# Point mutations in a minibinder against a Brachybacterium multidrug ABC transporter ATPase

The target was the multidrug ABC transporter ATPase from Brachybacterium, possibly a single domain of it.

Target sequence: MSPRSQPADPVTGSDPPAVQFDGIGVVRDEAVLLLEATGSVDSGGILAVTGPNGAGKTTLLCTVAGILEPTSGQVRVNGRVPDDRDRAFRRSLAALIGPPQTARDLTIAEHLQFIAATWGARAGQAREKAGELLAELDIAQLGSRYPHELSSGQTQLASIALTLARPFDVLVLDEPEQRLDPDRLGLVIAALQRRTHEGAALMIASHSPRLVDELATDVLEIDW

Starting binder sequence: MTRYKEMLRSLTKEEISKEVKKALKEWNRLMDDGNFDPNDPDQQEKLDKFEDFTEVFEEIYLR

A model of the two together, with the target as the first chain:
Amino acid sequence: MSPRSQPADPVTGSDPPAVQFDGIGVVRDEAVLLLEATGSVDSGGILAVTGPNGAGKTTLLCTVAGILEPTSGQVRVNGRVPDDRDRAFRRSLAALIGPPQTARDLTIAEHLQFIAATWGARAGQAREKAGELLAELDIAQLGSRYPHELSSGQTQLASIALTLARPFDVLVLDEPEQRLDPDRLGLVIAALQRRTHEGAALMIASHSPRLVDELATDVLEIDW
Amino acid sequence: MTRYKEMLRSLTKEEISKEVKKALKEWNRLMDDGNFDPNDPDQQEKLDKFEDFTEVFEEIYLR
Repeated sequence: MSPRSQPADPVTGSDPPAVQFDGIGVVRDEAVLLLEATGSVDSGGILAVTGPNGAGKTTLLCTVAGILEPTSGQVRVNGRVPDDRDRAFRRSLAALIGPPQTARDLTIAEHLQFIAATWGARAGQAREKAGELLAELDIAQLGSRYPHELSSGQTQLASIALTLARPFDVLVLDEPEQRLDPDRLGLVIAALQRRTHEGAALMIASHSPRLVDELATDVLEIDW
Repeated sequence: MTRYKEMLRSLTKEEISKEVKKALKEWNRLMDDGNFDPNDPDQQEKLDKFEDFTEVFEEIYLR
């Protein structure tokens, strides 16, 4: 309990949450897409967002990812207002919400290499990082495949790999369990656990009781 | 500012996909040979174009 000094010391008893949202609401064309959501997640923590389809889970994730500006309330990601047009923001937050954009002429491994190169990796490092991600999700054999050559489950794993290839302090995932059998879901859960053990904050919308039980440090149910 | 970035932003989805493939191949050649010379103005120009390209790639594929 040190006596408080001037604000030269930003620590006030605990670190602020990596993600904090207060009273987030979204209305578009007079339709309520998200009524109100309040919550937070710390570095190394996992907030699971649960609730029925259409309740606003994806909408909430989009506001955190800077894809959608809330109509009301405020959201902060590491103290910043989310904006996916801001390159500094994109370096701190990676999101998988819906299918990612992919280049038709690149294989999966080439996508991973280009993502690594975009953030400063040398060619050898880029190839090594690509190989490590593919191996982590047990899809090394898919590295030479193009996006259109993958099954729906393979596409989901590749999409997760593409997302994990980005730098992030905060990771936002919309239903990462979709189209995965139990063994593959286990690999994804383990991969996400490793990122939280490295300090990442995760926000995951999920319908999977297993994912929530094995990963979440806190649960926000959206049901209105 | 650069006309290269403006050209890339004007491309169709199919065109930009092919340009991404070319850019990756050239980058691998330039950076992987171990003979990149930052004092060679031709090599530095190629690296500058790649960096401009990564900005556009990021806008298209990583948002």

Every structure and outcome below came from computational prediction, and none from a laboratory measurement.

## 1. I to L at position 60

Binder I60, in helix 3, only grazed target Q101 before its mutation to L. The mutant was set against the template (the best design so far, here the starting binder), and its predicted binding was far inferior. It could not be placed reliably on the target, and the marginal original contact did not explain so large a loss.

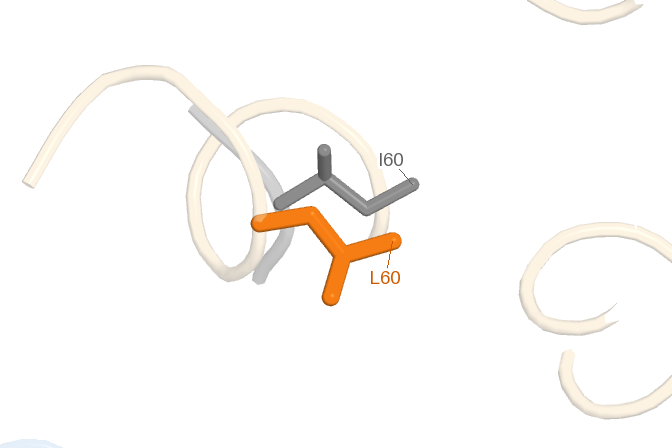
I to L at position 60, with the old side chain gray and the new one orange; target residues, blue in the close-ups, were too distant to be drawn here. Only one of the repeated predictions is pictured each time, with dashes for its possible hydrogen bonds; the text follows the consensus of the predictions, so the two can differ.

## 2. T to V at position 54

Binder T54, in helix 3, rested against target T118 and was changed to V. This mutant was predicted to be strongly affinity-lowering. No dependable complex emerged. V has nearly the shape of T but carries a methyl in place of the hydroxyl, so that polar group may have mattered, although T54 had shown no hydrogen bond to the target.

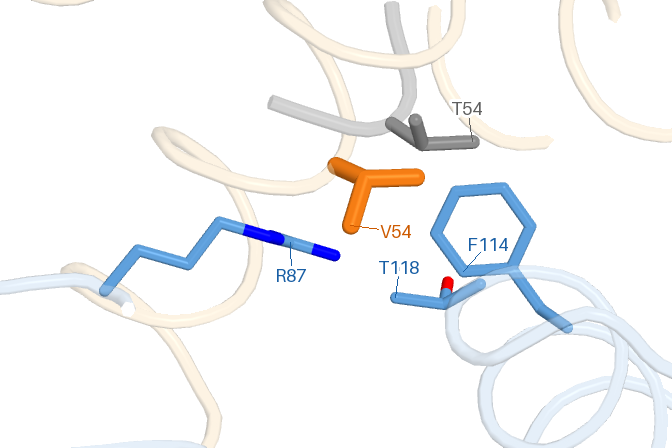
T to V at position 54, with target R87, F114 and T118.

## 3. F to A at position 53

Binder F53, in helix 3, had no consistent contact with the target and was shortened to A. The computed call was that binding stayed flat, and the template was retained. A53 brushed target F114, and binder T54 gained packing against the same residue. The ring at position 53 appeared to contribute little to the interface.

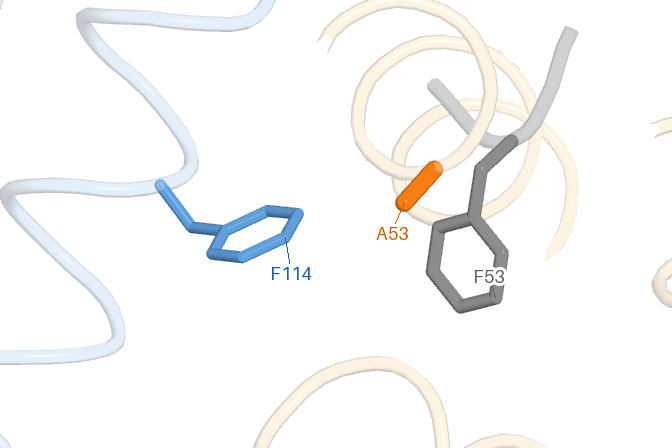
F to A at position 53, with target F114.

## 4. R to D at position 63

The binder's terminal loop residue, R63, was changed to D. It had formed a salt bridge with target D84, hydrogen-bonded to that residue's backbone, and lain against both D84 and the like-charged target R85. With D present, the binder's hold was predicted to loosen greatly. No reliable binding mode was found. Reversing the charge probably replaced attraction to D84 with repulsion.

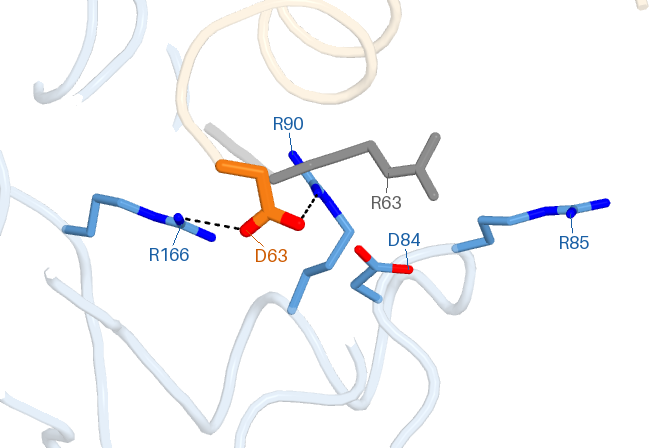
R to D at position 63, with target D84, R85, R90 and R166.

## 5. I to S at position 60

Binder I60, with its glancing contact to target Q101, was changed to the small, polar S. Compared with the template, the mutant's modelled binding was far poorer. Its position on the target was uncertain. Since hydrophobic L had fared similarly, the particular shape of I may have supported the binder's own structure, but the target contacts offered no explanation.

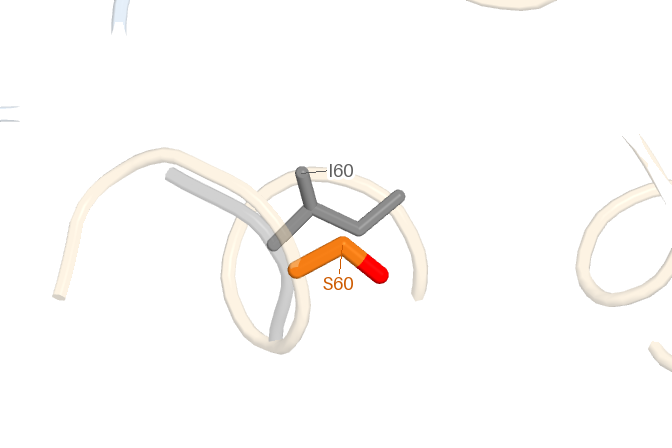
I to S at position 60, with no target residue near enough to be drawn.

## 6. L to F at position 62

Binder L62, in the terminal loop, was changed to F. It had packed against target I115 and R166, and its backbone had hydrogen-bonded to R166. The prediction classed the mutant as affinity-lowering.

F62 kept only the I115 contact. Binder T54 gained target F114, but binder F57 lost target I115, binder E58 stopped packing against target R87, and binder R63 lost its salt bridge to target D84. The bulkier ring probably displaced this end of the binder.

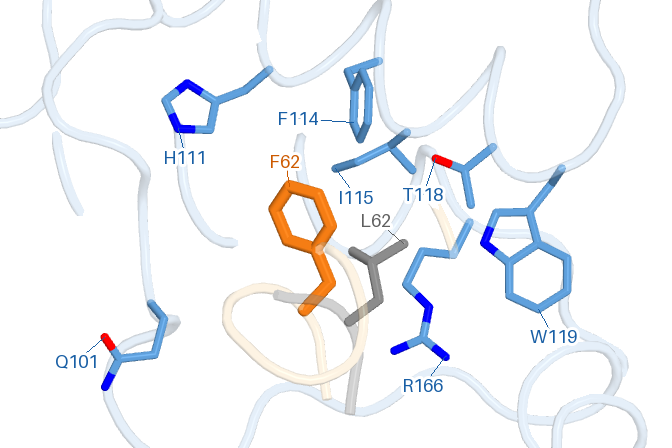
L to F at position 62, with nearby target residues including I115, W119 and R166.

## 7. R to Y at position 63

Binder R63, which paired with target D84 and lay against target R85, was changed to Y. Here the call was that predicted binding went sharply down.

Y63 reached a different site, hydrogen-bonding to the backbone of target Q101 and resting on target I115. Binder F57 and L62 both lost I115 and binder E58 lost target W119, although binder T54 gained target F114. Together with the D mutant, this suggested that a positive charge near D84 helped seat the binder's tail.

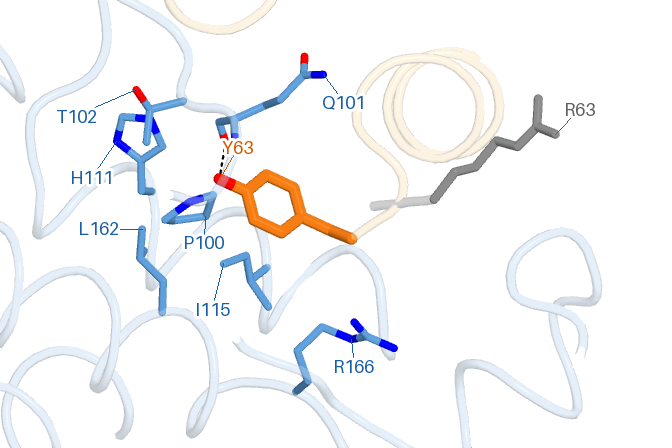
R to Y at position 63, with the old binder laid onto the new pose and target residues including Q101, I115 and R166.

## 8. V to L at position 20

Binder V20, in helix 2, sat against target L106 and F114 and was lengthened to L. Provided L was present, the binder's hold was expected to tighten, and this mutant became the template.

L20 packed against F114, though not against L106 in this model. Binder S17 gained packing with target D105, as did binder T54 with F114. The larger hydrophobic side chain may have filled the space beside F114 better and helped both helices settle.

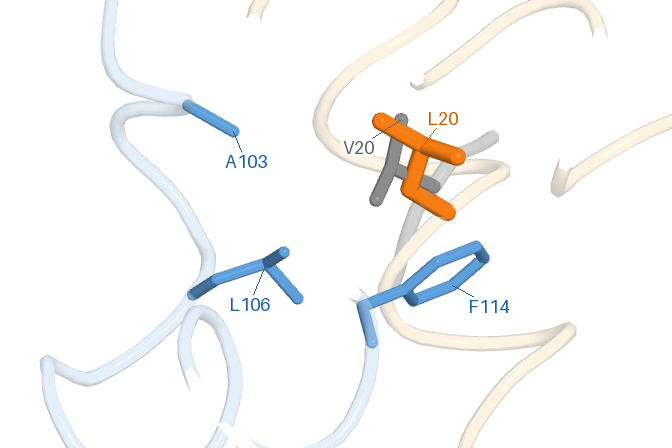
V to L at position 20, with target A103, L106 and F114.

## 9. Y to T at position 61

Binder Y61, in helix 3, lay along the target loop residues Q101, T102 and A103 and was changed to T. Set against the new template, the mutant was far inferior in predicted binding. It yielded no trustworthy complex. A short, branched side chain presumably could not cover the stretch of loop spanned by the ring.

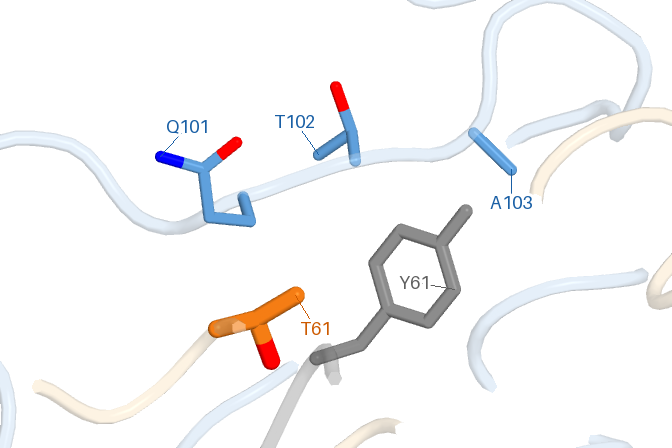
Y to T at position 61, with target Q101, T102 and A103.

## 10. F to L at position 57

Binder F57, in helix 3, packed against target F114 and I115 and was changed to L. The mutation was classed as strongly lowering the computed affinity.

L57 retained F114 but lost I115. Binder L24 and F50 also lost target F114, and binder K21 no longer packed against target D105. Hydrophobicity alone seemed insufficient here, and the ring's reach to I115 may have steadied the surrounding interface.

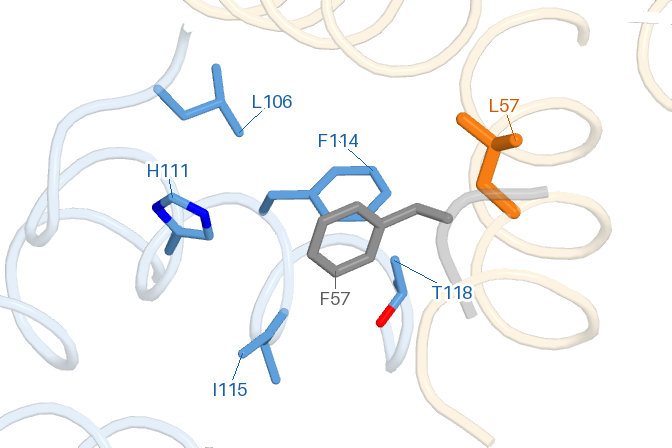
F to L at position 57, with target L106, H111, F114, I115 and T118.

## 11. Y to Q at position 61

Binder Y61, which covered target Q101 through A103, was changed to Q. The predicted call was a steep fall in binding. The bound arrangement could not be established with confidence. Q is longer than T and can form hydrogen bonds, so the shared outcome pointed to the broad aromatic surface of Y as the likely requirement.

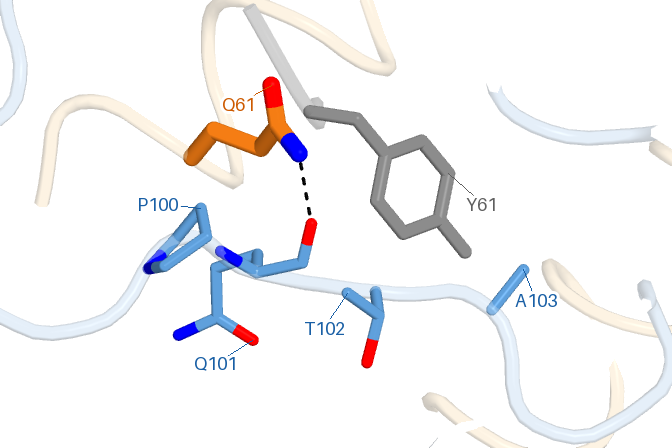
Y to Q at position 61, with target P100, Q101, T102 and A103.

## 12. F to V at position 57

Binder F57, spanning target F114 and I115, was reduced to V. With this mutation in place, the binder's modelled hold loosened.

V57 kept only F114, which binder L62 now also contacted. Binder E58 lost its packing with target R87, and binder Y61 lost target Q101 and T102. As with L, failure to reach I115 was a plausible cause, but the contacts did not make clear why the smaller V cost less.

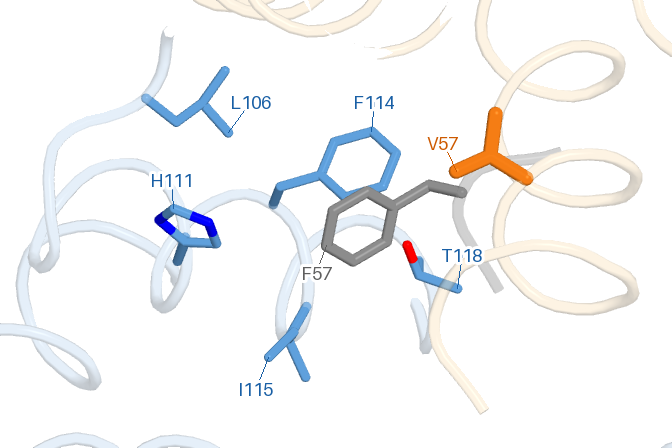
F to V at position 57, with target L106, H111, F114, I115 and T118.

## 13. K to Q at position 13

Binder K13, in helix 2, hydrogen-bonded to target Q101 in the template and was changed to Q. Predicted binding of mutant and template was about the same, so the mutation was not carried forward. Binder Q13 only skimmed Q101. The hydrogen bond was probably worth little, as is common when water can satisfy both partners.

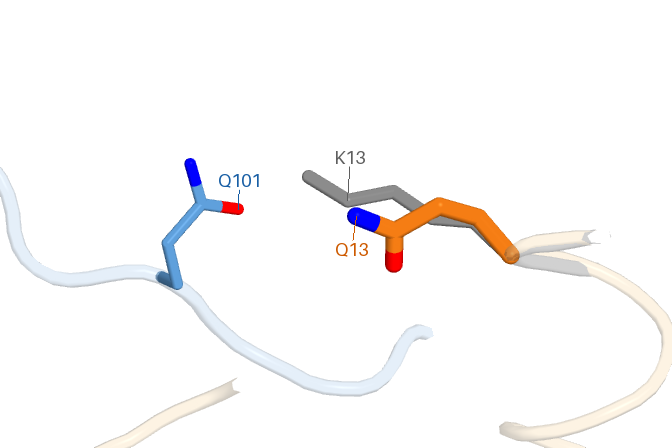
K to Q at position 13, with target Q101.

## 14. L to F at position 20

Binder L20, which rested on target F114, was enlarged to F. The mutant was predicted to be affinity-preserving, and the template kept L. F20 maintained the F114 contact, while binder T54 gained target A117 and binder L62 gained target T118. The site appeared to favor a hydrophobic residue larger than V, with no further benefit from a ring.

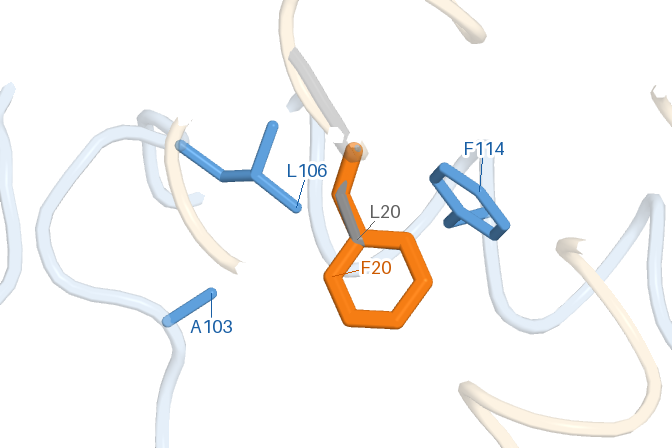
L to F at position 20, with target A103, L106 and F114.

## 15. N to F at position 28

Binder N28, in helix 2, hydrogen-bonded to target R127 and was changed to F. The computed call was that binding went up, and the mutant became the template.

F28 packed against target Q113, A123 and R127, while binder L62 lost its packing with target R166. Covering A123 and the aliphatic portions of Q113 and R127 probably outweighed the lost hydrogen bond, since long polar side chains can also offer a nonpolar surface to a ring.

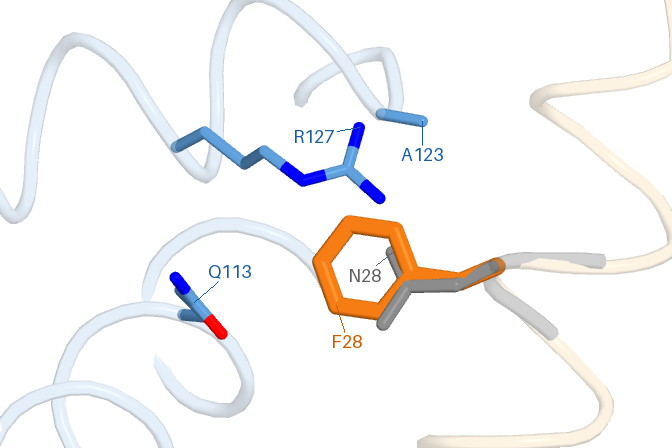
N to F at position 28, with target Q113, A123 and R127.

## 16. K to I at position 21

Binder K21, in helix 2, was changed to I. It had formed a salt bridge with target E110, hydrogen-bonded to the backbone of target D105, and packed against both residues and target L106. Once I was present, the binder's hold was expected to weaken severely. No credible placement was obtained. The likely cause was loss of the long, positively charged side chain that complemented this acidic patch.

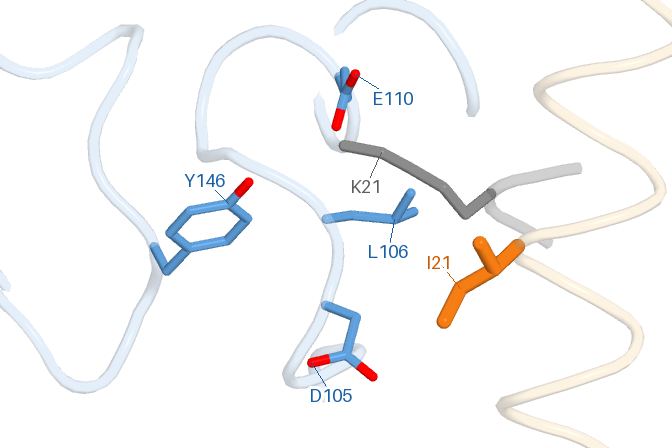
K to I at position 21, with target D105, L106, E110 and Y146.

## 17. T to W at position 54

Binder T54, which lay against target T118, was changed to W. Set beside the template, the mutant was inferior in predicted binding.

W54 reached target F114, A117 and T118, and binder E58 gained target W119. However, binder F50 lost both F114 and A117, and binder S17 lost its packing with target D105. The large ring seemed to take over surface that F50 had already covered. Like V, it also lacked the hydroxyl of T.

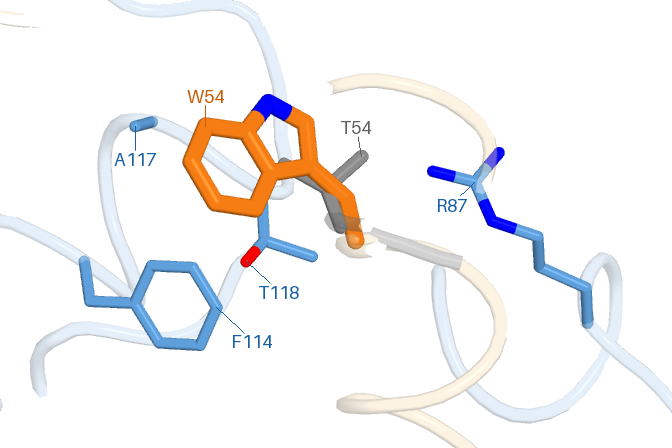
T to W at position 54, with target R87, F114, A117 and T118.

## 18. E to D at position 14

Binder E14, in helix 2, was shortened to D. It had formed a salt bridge with target R104 in the starting complex but only brushed target D105 in the current template. The mutation was classed as preserving predicted affinity and was not adopted. D14 made faint contact with R104 and D105, consistent with a peripheral position where side-chain length mattered little.

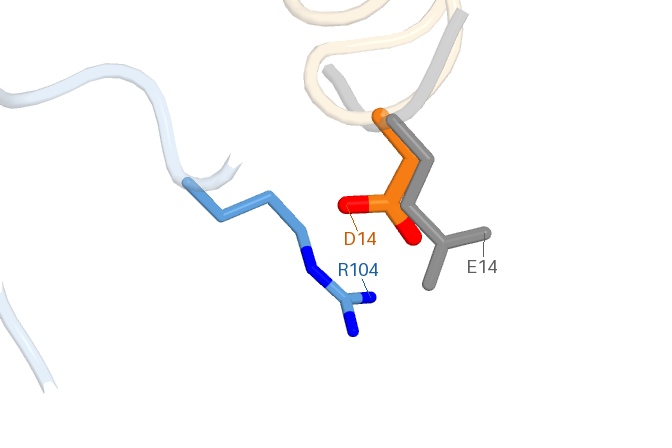
E to D at position 14, with target R104.

## Final design and the target's preferences

The best design carried two mutations, V to L at position 20 and N to F at position 28. Its predicted binding was far better than that of the starting binder, and its interface was modelled with confidence.

Final binder sequence: MTRYKEMLRSLTKEEISKELKKALKEWFRLMDDGNFDPNDPDQQEKLDKFEDFTEVFEEIYLR

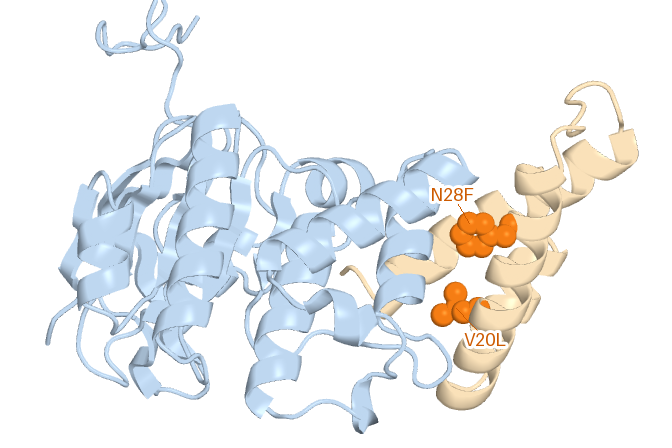
The final complex, with the target pale blue, the binder pale orange and the mutated side chains L20 and F28 as orange spheres.

The predictions favored hydrophobic coverage of the target helix around F114, supplied by binder L20, L24, F50 and F57. Position 20 did better with L or F than with V, and position 57 with a ring that also reached target I115. Aromatic residues extended this core at both ends: binder W27 and F28 lay around target A123, and binder Y61 covered the target loop from Q101 to A103.

Around the core, the predictions favored complementary charges, most clearly binder K21 against target E110 and binder R63 against target D84. Binder D32 paired with target R127, binder E58 paired with target R87, R90 and R91, and binder S17 hydrogen-bonded to the target loop at R104 and D105, although these three binder positions were not varied. Binder positions 13, 14 and 53 each tolerated the one substitution tried.

The predictions disfavored removing the positive charge at binder positions 21 or 63, replacing the rings at 57 or 61, and adding aromatic bulk at 54 or 62. They also favored keeping binder T54 and I60, where even conservative mutations were costly despite sparse contact with the target.